# Design review: a nanobody against a Haladaptatus DUF7344 protein

The target was a DUF7344 domain-containing protein from Haladaptatus.

Target sequence: MAQHQRPSLPLSEACQILSSHYRRQLLCYLQTKDADVANLDELVTHIHKKSKRETTPEQVRILLIHTHIPKLADYGVIEFDRRNKDIRYRDGTKLEDFLELLPAHTHST

Starting nanobody, numbered sequentially along the chain: QLQLVESGGGLVQAGGSMRLSCAASRNIKGYIFGWHRQAPGKQRELVAKIYRRRIVYADSVKGRFTISRDNTKNTVYLQMNSLKVEDTAVYYCAALNIFELDAYWGQGTQVTVSS

Here is the predicted structure of the unmutated complex.
Amino acid sequence: MAQHQRPSLPLSEACQILSSHYRRQLLCYLQTKDADVANLDELVTHIHKKSKRETTPEQVRILLIHTHIPKLADYGVIEFDRRNKDIRYRDGTKLEDFLELLPAHTHST
Amino acid sequence: QLQLVESGGGLVQAGGSMRLSCAASRNIKGYIFGWHRQAPGKQRELVAKIYRRRIVYADSVKGRFTISRDNTKNTVYLQMNSLKVEDTAVYYCAALNIFELDAYWGQGTQVTVSS
Repeated sequence: MAQHQRPSLPLSEACQILSSHYRRQLLCYLQTKDADVANLDELVTHIHKKSKRETTPEQVRILLIHTHIPKLADYGVIEFDRRNKDIRYRDGTKLEDFLELLPAHTHST
Repeated sequence: QLQLVESGGGLVQAGGSMRLSCAASRNIKGYIFGWHRQAPGKQRELVAKIYRRRIVYADSVKGRFTISRDNTKNTVYLQMNSLKVEDTAVYYCAALNIFELDAYWGQGTQVTVSS
């Protein structure tokens, strides 16, 4: 089957994915892992340590489970295995098509 | 935090080949890497970029230059073939993690192509 390479993700949806500190930290952490996989517990720990807010690990876990993981999964950016609580980054996503268009190698932020 | 060191530059005859290396101080998986160049009196321009399996080249180098990376060595390469005098520039390696919004630059390596 031919791979679909069209850059069809609307700009507003890409911006929504990247607008959350928690979603960015989750995606960044996953990409440091050898198989692009992290367990929910280690994600909670990592994100909580990176947060300077007065949230607890339990509050981070709730936000990840009920908001951020479902949103990323709905866009096809990650897969969540509820049985073992592993989160896997999906390679070749529509988000990567959008990132290809960004001027990521200029001095613009 | 991320440090980038370019190497492999030097003097080469037109029509020749050269390979640049960009060594990173830590794991480079997940970064968008780019080679940029700046000729005297000109603005810095993108030459090539790589993110995971996606590669983009400037039109001026397509078919002559190849970007690649080795995650086990934390190194990104630029193979430059069929070099022209107009390829003379300082070449910079740059890395961006779009998810952390951090950008890093190397110090640059001189490439001089003589006719």

All structures and outcomes here were predicted by computation, and none was confirmed by experiment.

## CDR1, CDR2 and the target's acidic patch

When histidine in place of the binder's Lys29 and lysine in place of its Arg52 were modeled together, the complex was about as stable as before. His29 traded the old salt bridge and backbone contacts for a hydrogen bond to target Asp36. Lys52 still paired with target Asp91 and Glu96 but gave up Gln31, Asp36 and Tyr89. The pose also shifted, and new packing elsewhere may have offset the losses. The starting design remained the template, the best design so far and the basis for the next mutant.

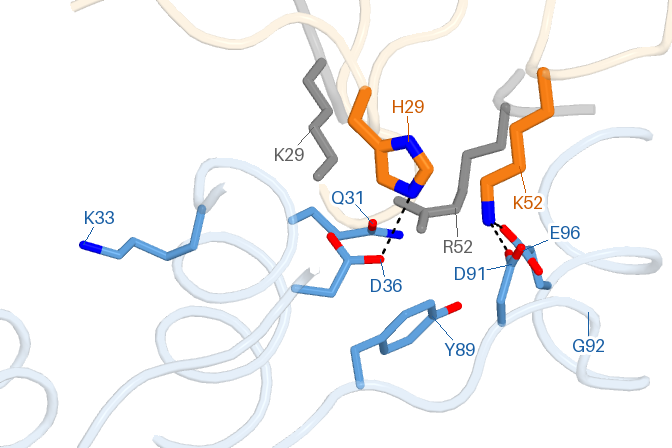
Histidine in place of Lys29 and lysine in place of Arg52, with old side chains gray, new ones orange, and target residues, including Asp36, Asp91 and Glu96, blue. Only one of the repeated predictions is pictured each time, with dashes for its possible hydrogen bonds; the description keeps to bonds found in a majority of the models.

With leucine in place of Val56 in the template, predicted binding held steady. Valine had rested against target Glu100, while leucine found no lasting partner, which suggested that this contact contributed little. The swap was not kept.

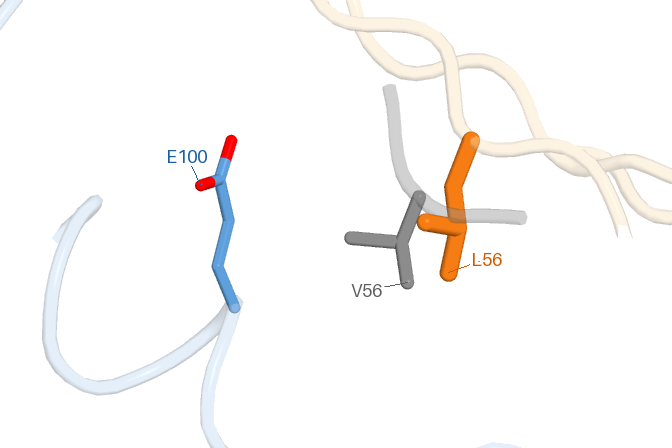
Leucine in place of Val56, beside target Glu100.

A mutant with alanine in place of Gly34 was predicted to bind about as strongly as the template. Glycine had made no consistent contact with the target, and the mutant could not be placed reliably, so the contacts offered no explanation. The template kept glycine.

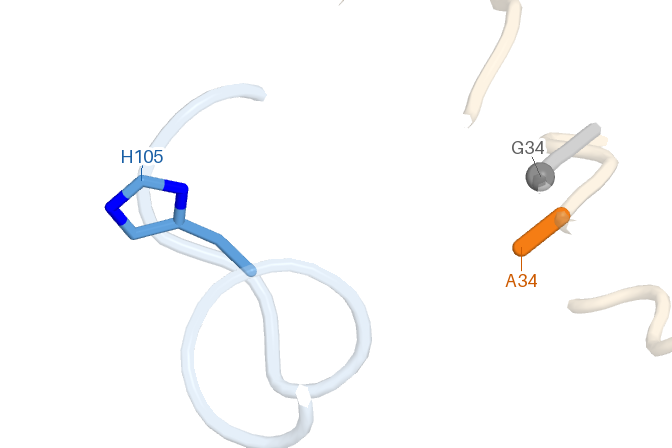
Alanine in place of Gly34, with target His105.

Modeling asparagine in place of the binder's Ile32 destabilized the complex. Isoleucine had no regular partner on the target in this template, and the mutant's pose was uncertain. A nonpolar side chain here may have supported the binder's own loops, but the contacts did not establish a cause.

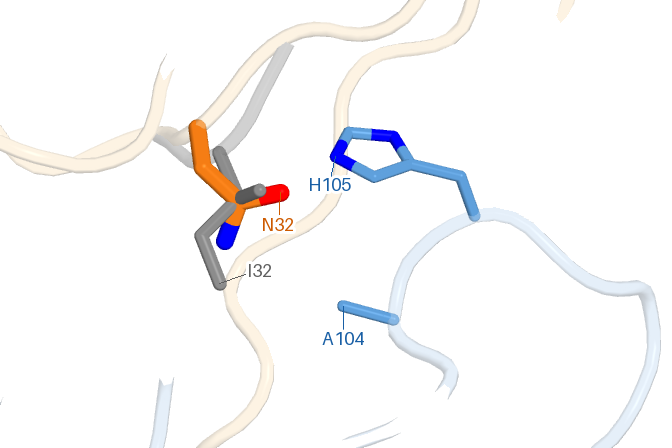
Asparagine in place of Ile32, laid onto the template's pose near target Ala104 and His105.

## The CDR loops along the target's helices

When phenylalanine was introduced in place of the binder's Glu100, predicted binding improved. Glutamate had lain against target Cys28, and the ring kept that contact while extending to Gln25. A broad, uncharged side chain probably suited this helix surface better than a carboxylate, which is costly to withdraw from water. This mutant became the template.

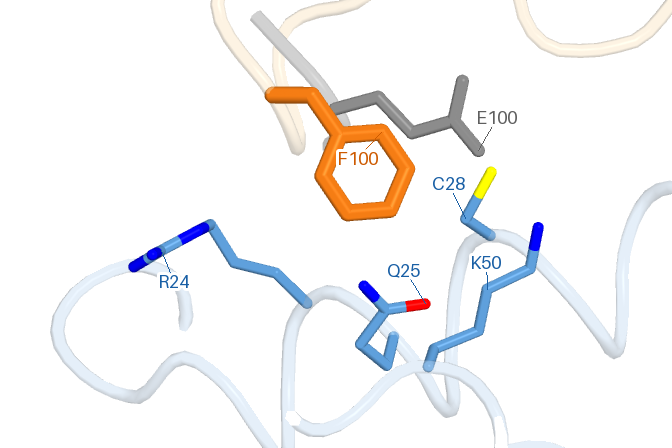
Phenylalanine in place of the binder's Glu100, with target Arg24, Gln25 and Cys28.

The mutant carrying glutamate in place of Arg54 was predicted to bind more weakly than the new template. Arginine had formed salt bridges with target Asp97 and Glu100, whereas the mutant yielded no dependable pose. Repulsion was the likely cause, since the swap put a negative charge at a position facing acidic residues.

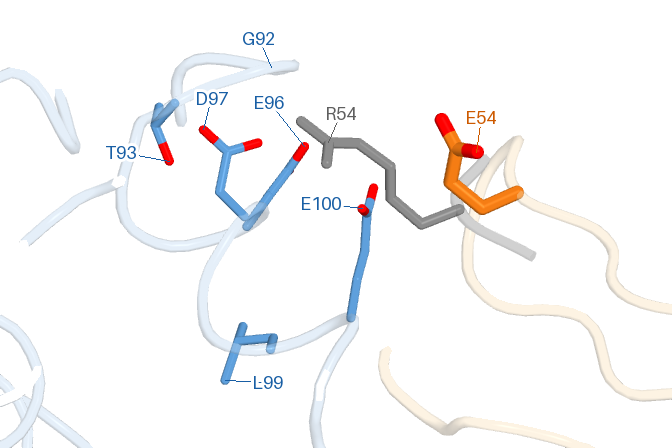
Glutamate in place of Arg54, with target Glu96, Asp97 and Glu100.

When proline in place of the binder's Ile98 was modeled, the complex was greatly stabilized. Isoleucine had made no persistent contact in this template, but proline settled against target Leu99, and binder Ile32 now met target Leu102. Proline restricts the backbone, so it may have held CDR3 in a shape that fitted this nonpolar surface. The swap was carried forward alongside Phe100.

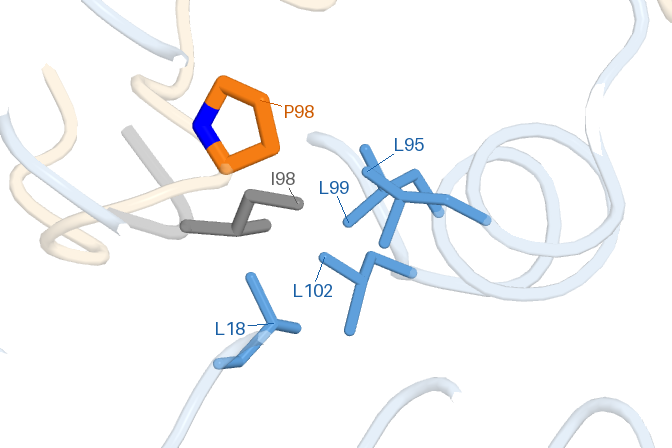
Proline in place of Ile98, with target Leu18, Leu95, Leu99 and Leu102.

With tyrosine in place of Ile32 in the template, predicted binding declined. The ring reached target Leu99 and Glu100 and hydrogen-bonded to the latter's backbone. However, the isoleucine's contact with target Leu102 disappeared, as did the hydrogen bond from binder Lys49 to that residue's backbone. Taken with the asparagine mutant, this suggested that position 32 suited a nonpolar side chain of moderate size.

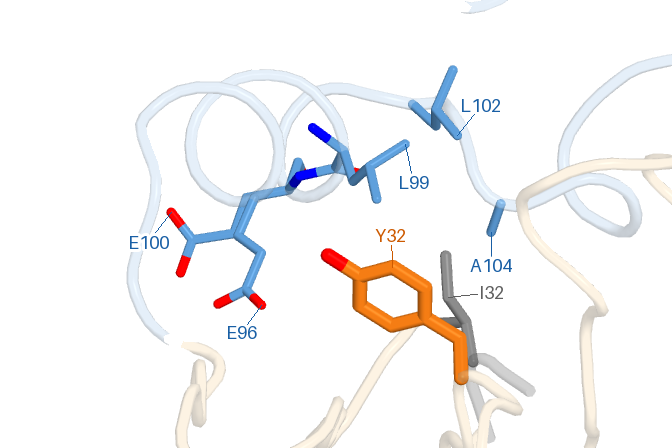
Tyrosine in place of Ile32, with target Leu99, Glu100 and Leu102.

A binder with tryptophan in place of Arg52 was predicted to bind far more weakly than the template. Tryptophan still lay against target Gln31 and Tyr89 and touched Glu96, but it could not reproduce the salt bridges to Asp36, Asp91 and Glu96. Binder Tyr51 also lost its hydrogen bond to target Gln31. Aromatic packing was apparently a poor substitute for positive charge in this acidic cluster.

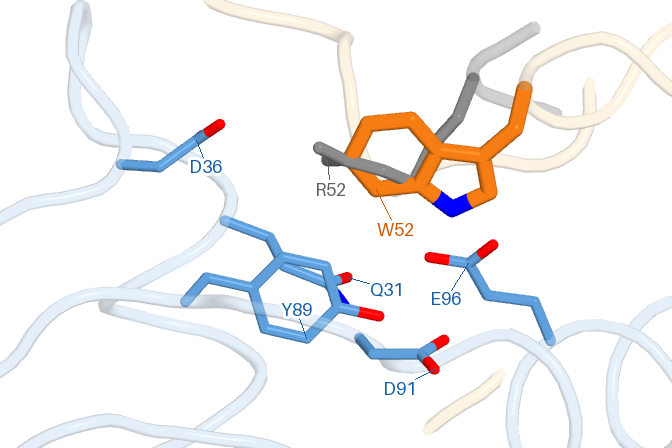
Tryptophan in place of Arg52, with target Gln31, Asp36, Tyr89, Asp91 and Glu96.

When glutamine in place of Arg54 and valine in place of Phe99 were modeled in the binder, the complex was strongly destabilized. Arginine had paired with target Glu96, Asp97 and Glu100, while phenylalanine had nestled among target Leu18, Leu27, Cys28, Gln31 and Leu99. No trustworthy pose emerged for the mutant. Both the lost charge and an underfilled pocket were plausible causes, and their shares could not be separated.

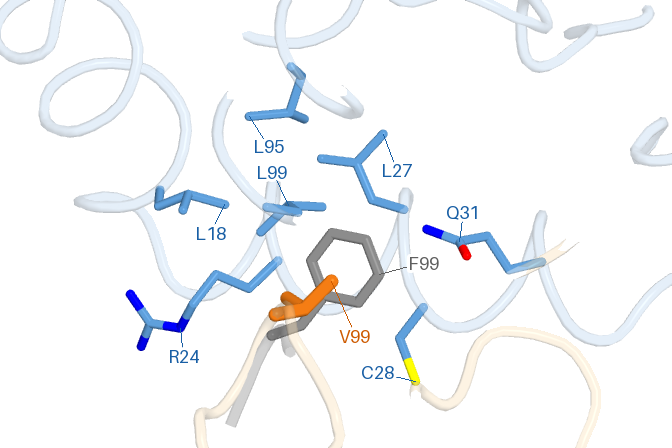
Valine in place of Phe99, with target Leu18, Leu27, Cys28, Gln31 and Leu99.

## The target's C-terminal tail and the adjoining helix

When valine in place of Pro98 and glutamine in place of Ala103 were introduced into the template, predicted binding held steady. Valine kept the contact with target Leu99 and added Leu102. Alanine had only grazed target Thr106, whereas glutamine hydrogen-bonded to its backbone and leaned on His105. Binder Ile32 and Lys49 lost their hold on target Leu102, perhaps canceling these gains. Neither swap was kept.

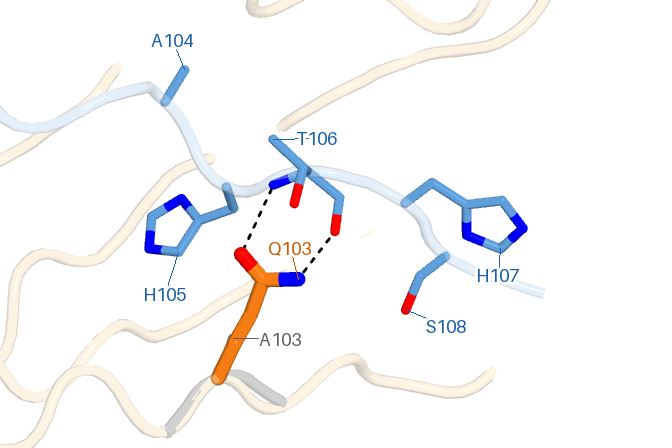
Glutamine in place of Ala103, with target Ala104, His105 and Thr106.

The mutant with lysine in place of Arg54 and valine in place of Leu96 was expected to bind about as strongly as the template. Lysine lay along the same acidic target residues as arginine, although it kept a salt bridge only to Asp97. Leucine had rested on target Ala104, while valine merely brushed His105. The retained positive charge may have helped make the pair tolerable, and the template stayed unchanged.

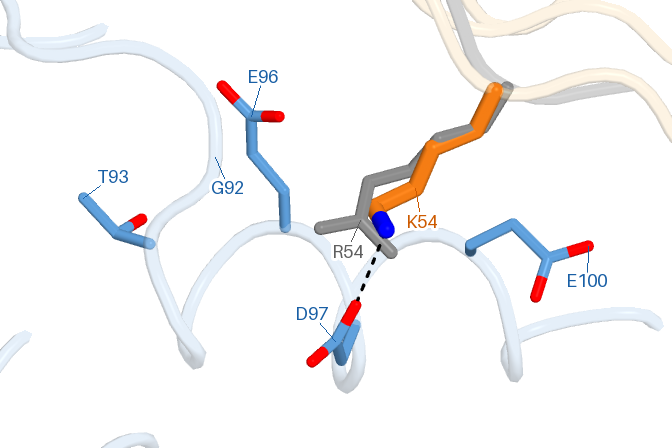
Lysine in place of Arg54, with target Glu96, Asp97 and Glu100.

Modeling tyrosine in place of the binder's Gly34 together with threonine in place of its Ala103 stabilized the complex. Glycine had scarcely reached target Ala104, but tyrosine covered Pro103 and Ala104 and hydrogen-bonded to the backbone of Leu102. Binder Thr103 and Trp105 also met target Ala104, and binder Leu96 gained target Leu102, although Lys49 lost its hydrogen bond there. The pair seemed to give the tail a fuller surface to lie on. Neither swap could be credited alone, and both entered the template.

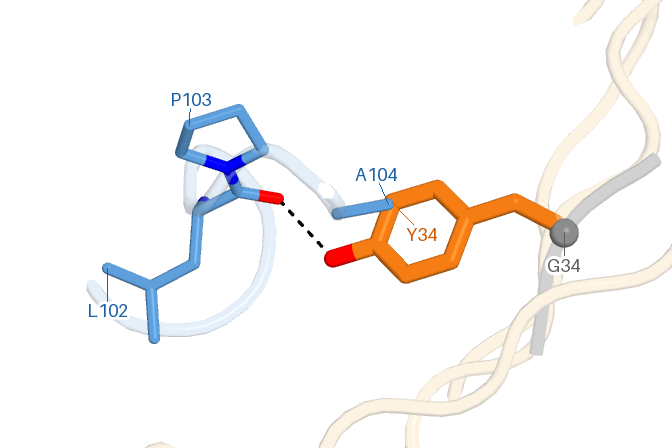
Tyrosine in place of Gly34, with target Leu102, Pro103 and Ala104.

With lysine in place of Arg54 as the only swap in this template, predicted binding was essentially unchanged. Lysine again lay along target Glu96, Asp97 and Glu100 while pairing only with Asp97. Set beside the glutamate mutant, this implied that a long, positive side chain mattered more than arginine's particular salt bridges. Arginine was retained.

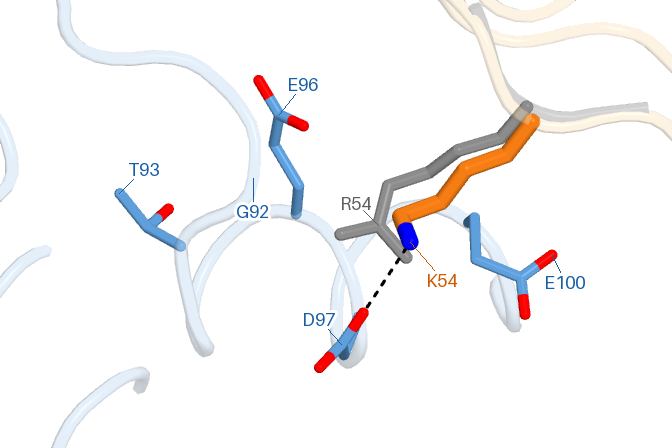
Lysine in place of Arg54, near target Thr93, Glu96, Asp97 and Glu100.

## The CDR3 tip and its surroundings

When methionine in place of the binder's Pro98 was modeled, the complex was greatly destabilized. Methionine still touched target Leu99 and reached Glu96 as well. Along the tail, however, binder Ile32 lost target Leu102, and binder Tyr34 lost both its backbone hydrogen bond and its contact with target Pro103. The long, flexible residue may have altered the loop's fit enough to unseat the tail.

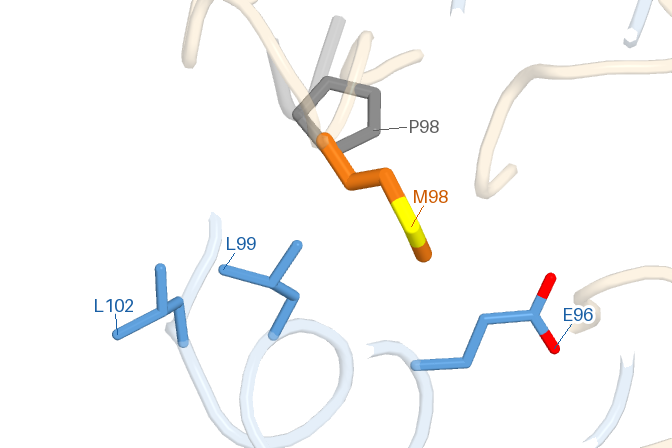
Methionine in place of Pro98, with target Glu96, Leu99 and Leu102.

A mutant with asparagine in place of Phe100 was predicted to bind more weakly than the template. The ring had spread across target Arg24, Gln25 and Cys28, whereas asparagine held no lasting contact, and binder Arg52 also drew away from target Gln31. Both polar residues seen at position 100 had now fared worse than phenylalanine, consistent with a preference for a broad nonpolar surface.

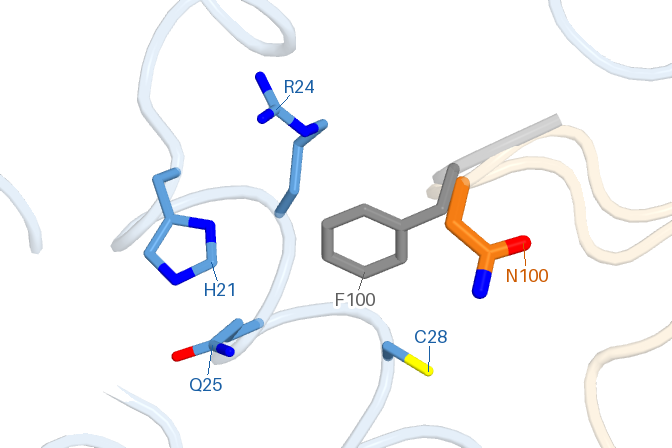
Asparagine in place of Phe100, with target His21, Arg24, Gln25 and Cys28.

When glycine in place of Tyr34 and valine in place of Pro98 were introduced into the template, predicted binding declined sharply. Valine touched target Leu99 and Leu102, but glycine replaced none of the tyrosine's contacts with the tail. Binder Ile32 also lost target Leu102, and binder Thr103 and Trp105 lost target Ala104. Valine had been tolerated in an earlier pairing, which cast suspicion on the missing tyrosine, although neither swap was tested alone.

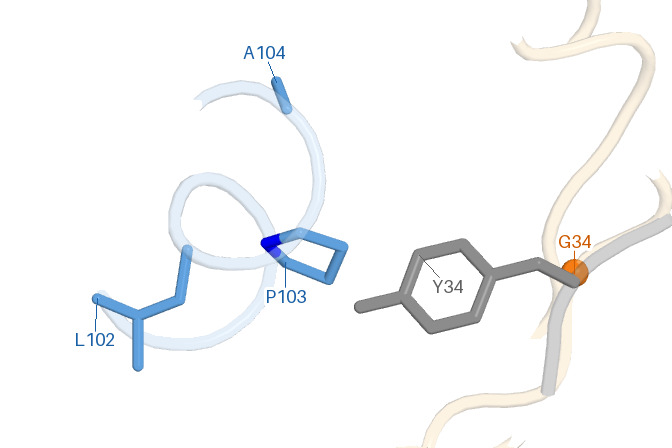
Glycine in place of Tyr34, with target Leu102, Pro103 and Ala104.

## The whole interface

The best design carried tyrosine in place of Gly34, proline in place of Ile98, phenylalanine in place of Glu100 and threonine in place of Ala103. It was predicted to bind far more strongly than the starting nanobody, and its interface was modeled with confidence.

Final sequence: QLQLVESGGGLVQAGGSMRLSCAASRNIKGYIFYWHRQAPGKQRELVAKIYRRRIVYADSVKGRFTISRDNTKNTVYLQMNSLKVEDTAVYYCAALNPFFLDTYWGQGTQVTVSS

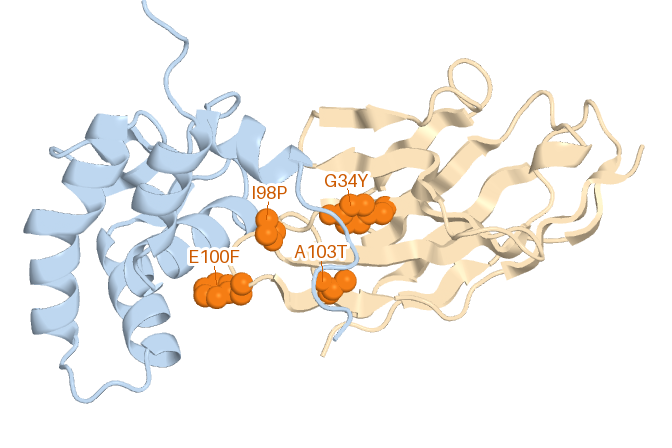
The whole final complex, with the target pale blue, the binder pale orange, and side chains that differ from the start as orange spheres.

The predictions favored positive charge where CDR2 met the target's acidic patch. Binder Arg52 paired with target Asp36, Asp91 and Glu96, and binder Arg54 with target Glu96, Asp97 and Glu100, flanked by polar contacts from the binder's Lys29, Tyr51 and Arg53. Lysine was tolerated at position 54 and, within a double mutant, at position 52.

Against the target's helices, the predictions favored a nonpolar CDR3 tip, with compact proline at 98 and phenylalanine at 100. Binder Phe99 occupied the leucine-rich pocket, although it was never varied alone. Along the target's tail, they favored a mid-sized nonpolar residue at binder position 32, together with Tyr34 and Thr103 as a pair.

They disfavored a bulky neutral ring at binder position 52, negative charge at 54, methionine at 98, asparagine or tyrosine at 32, and glutamate or asparagine at 100. Larger side chains that gained contacts of their own still weakened predicted binding when existing contacts with the tail around target Leu102 were lost and not replaced.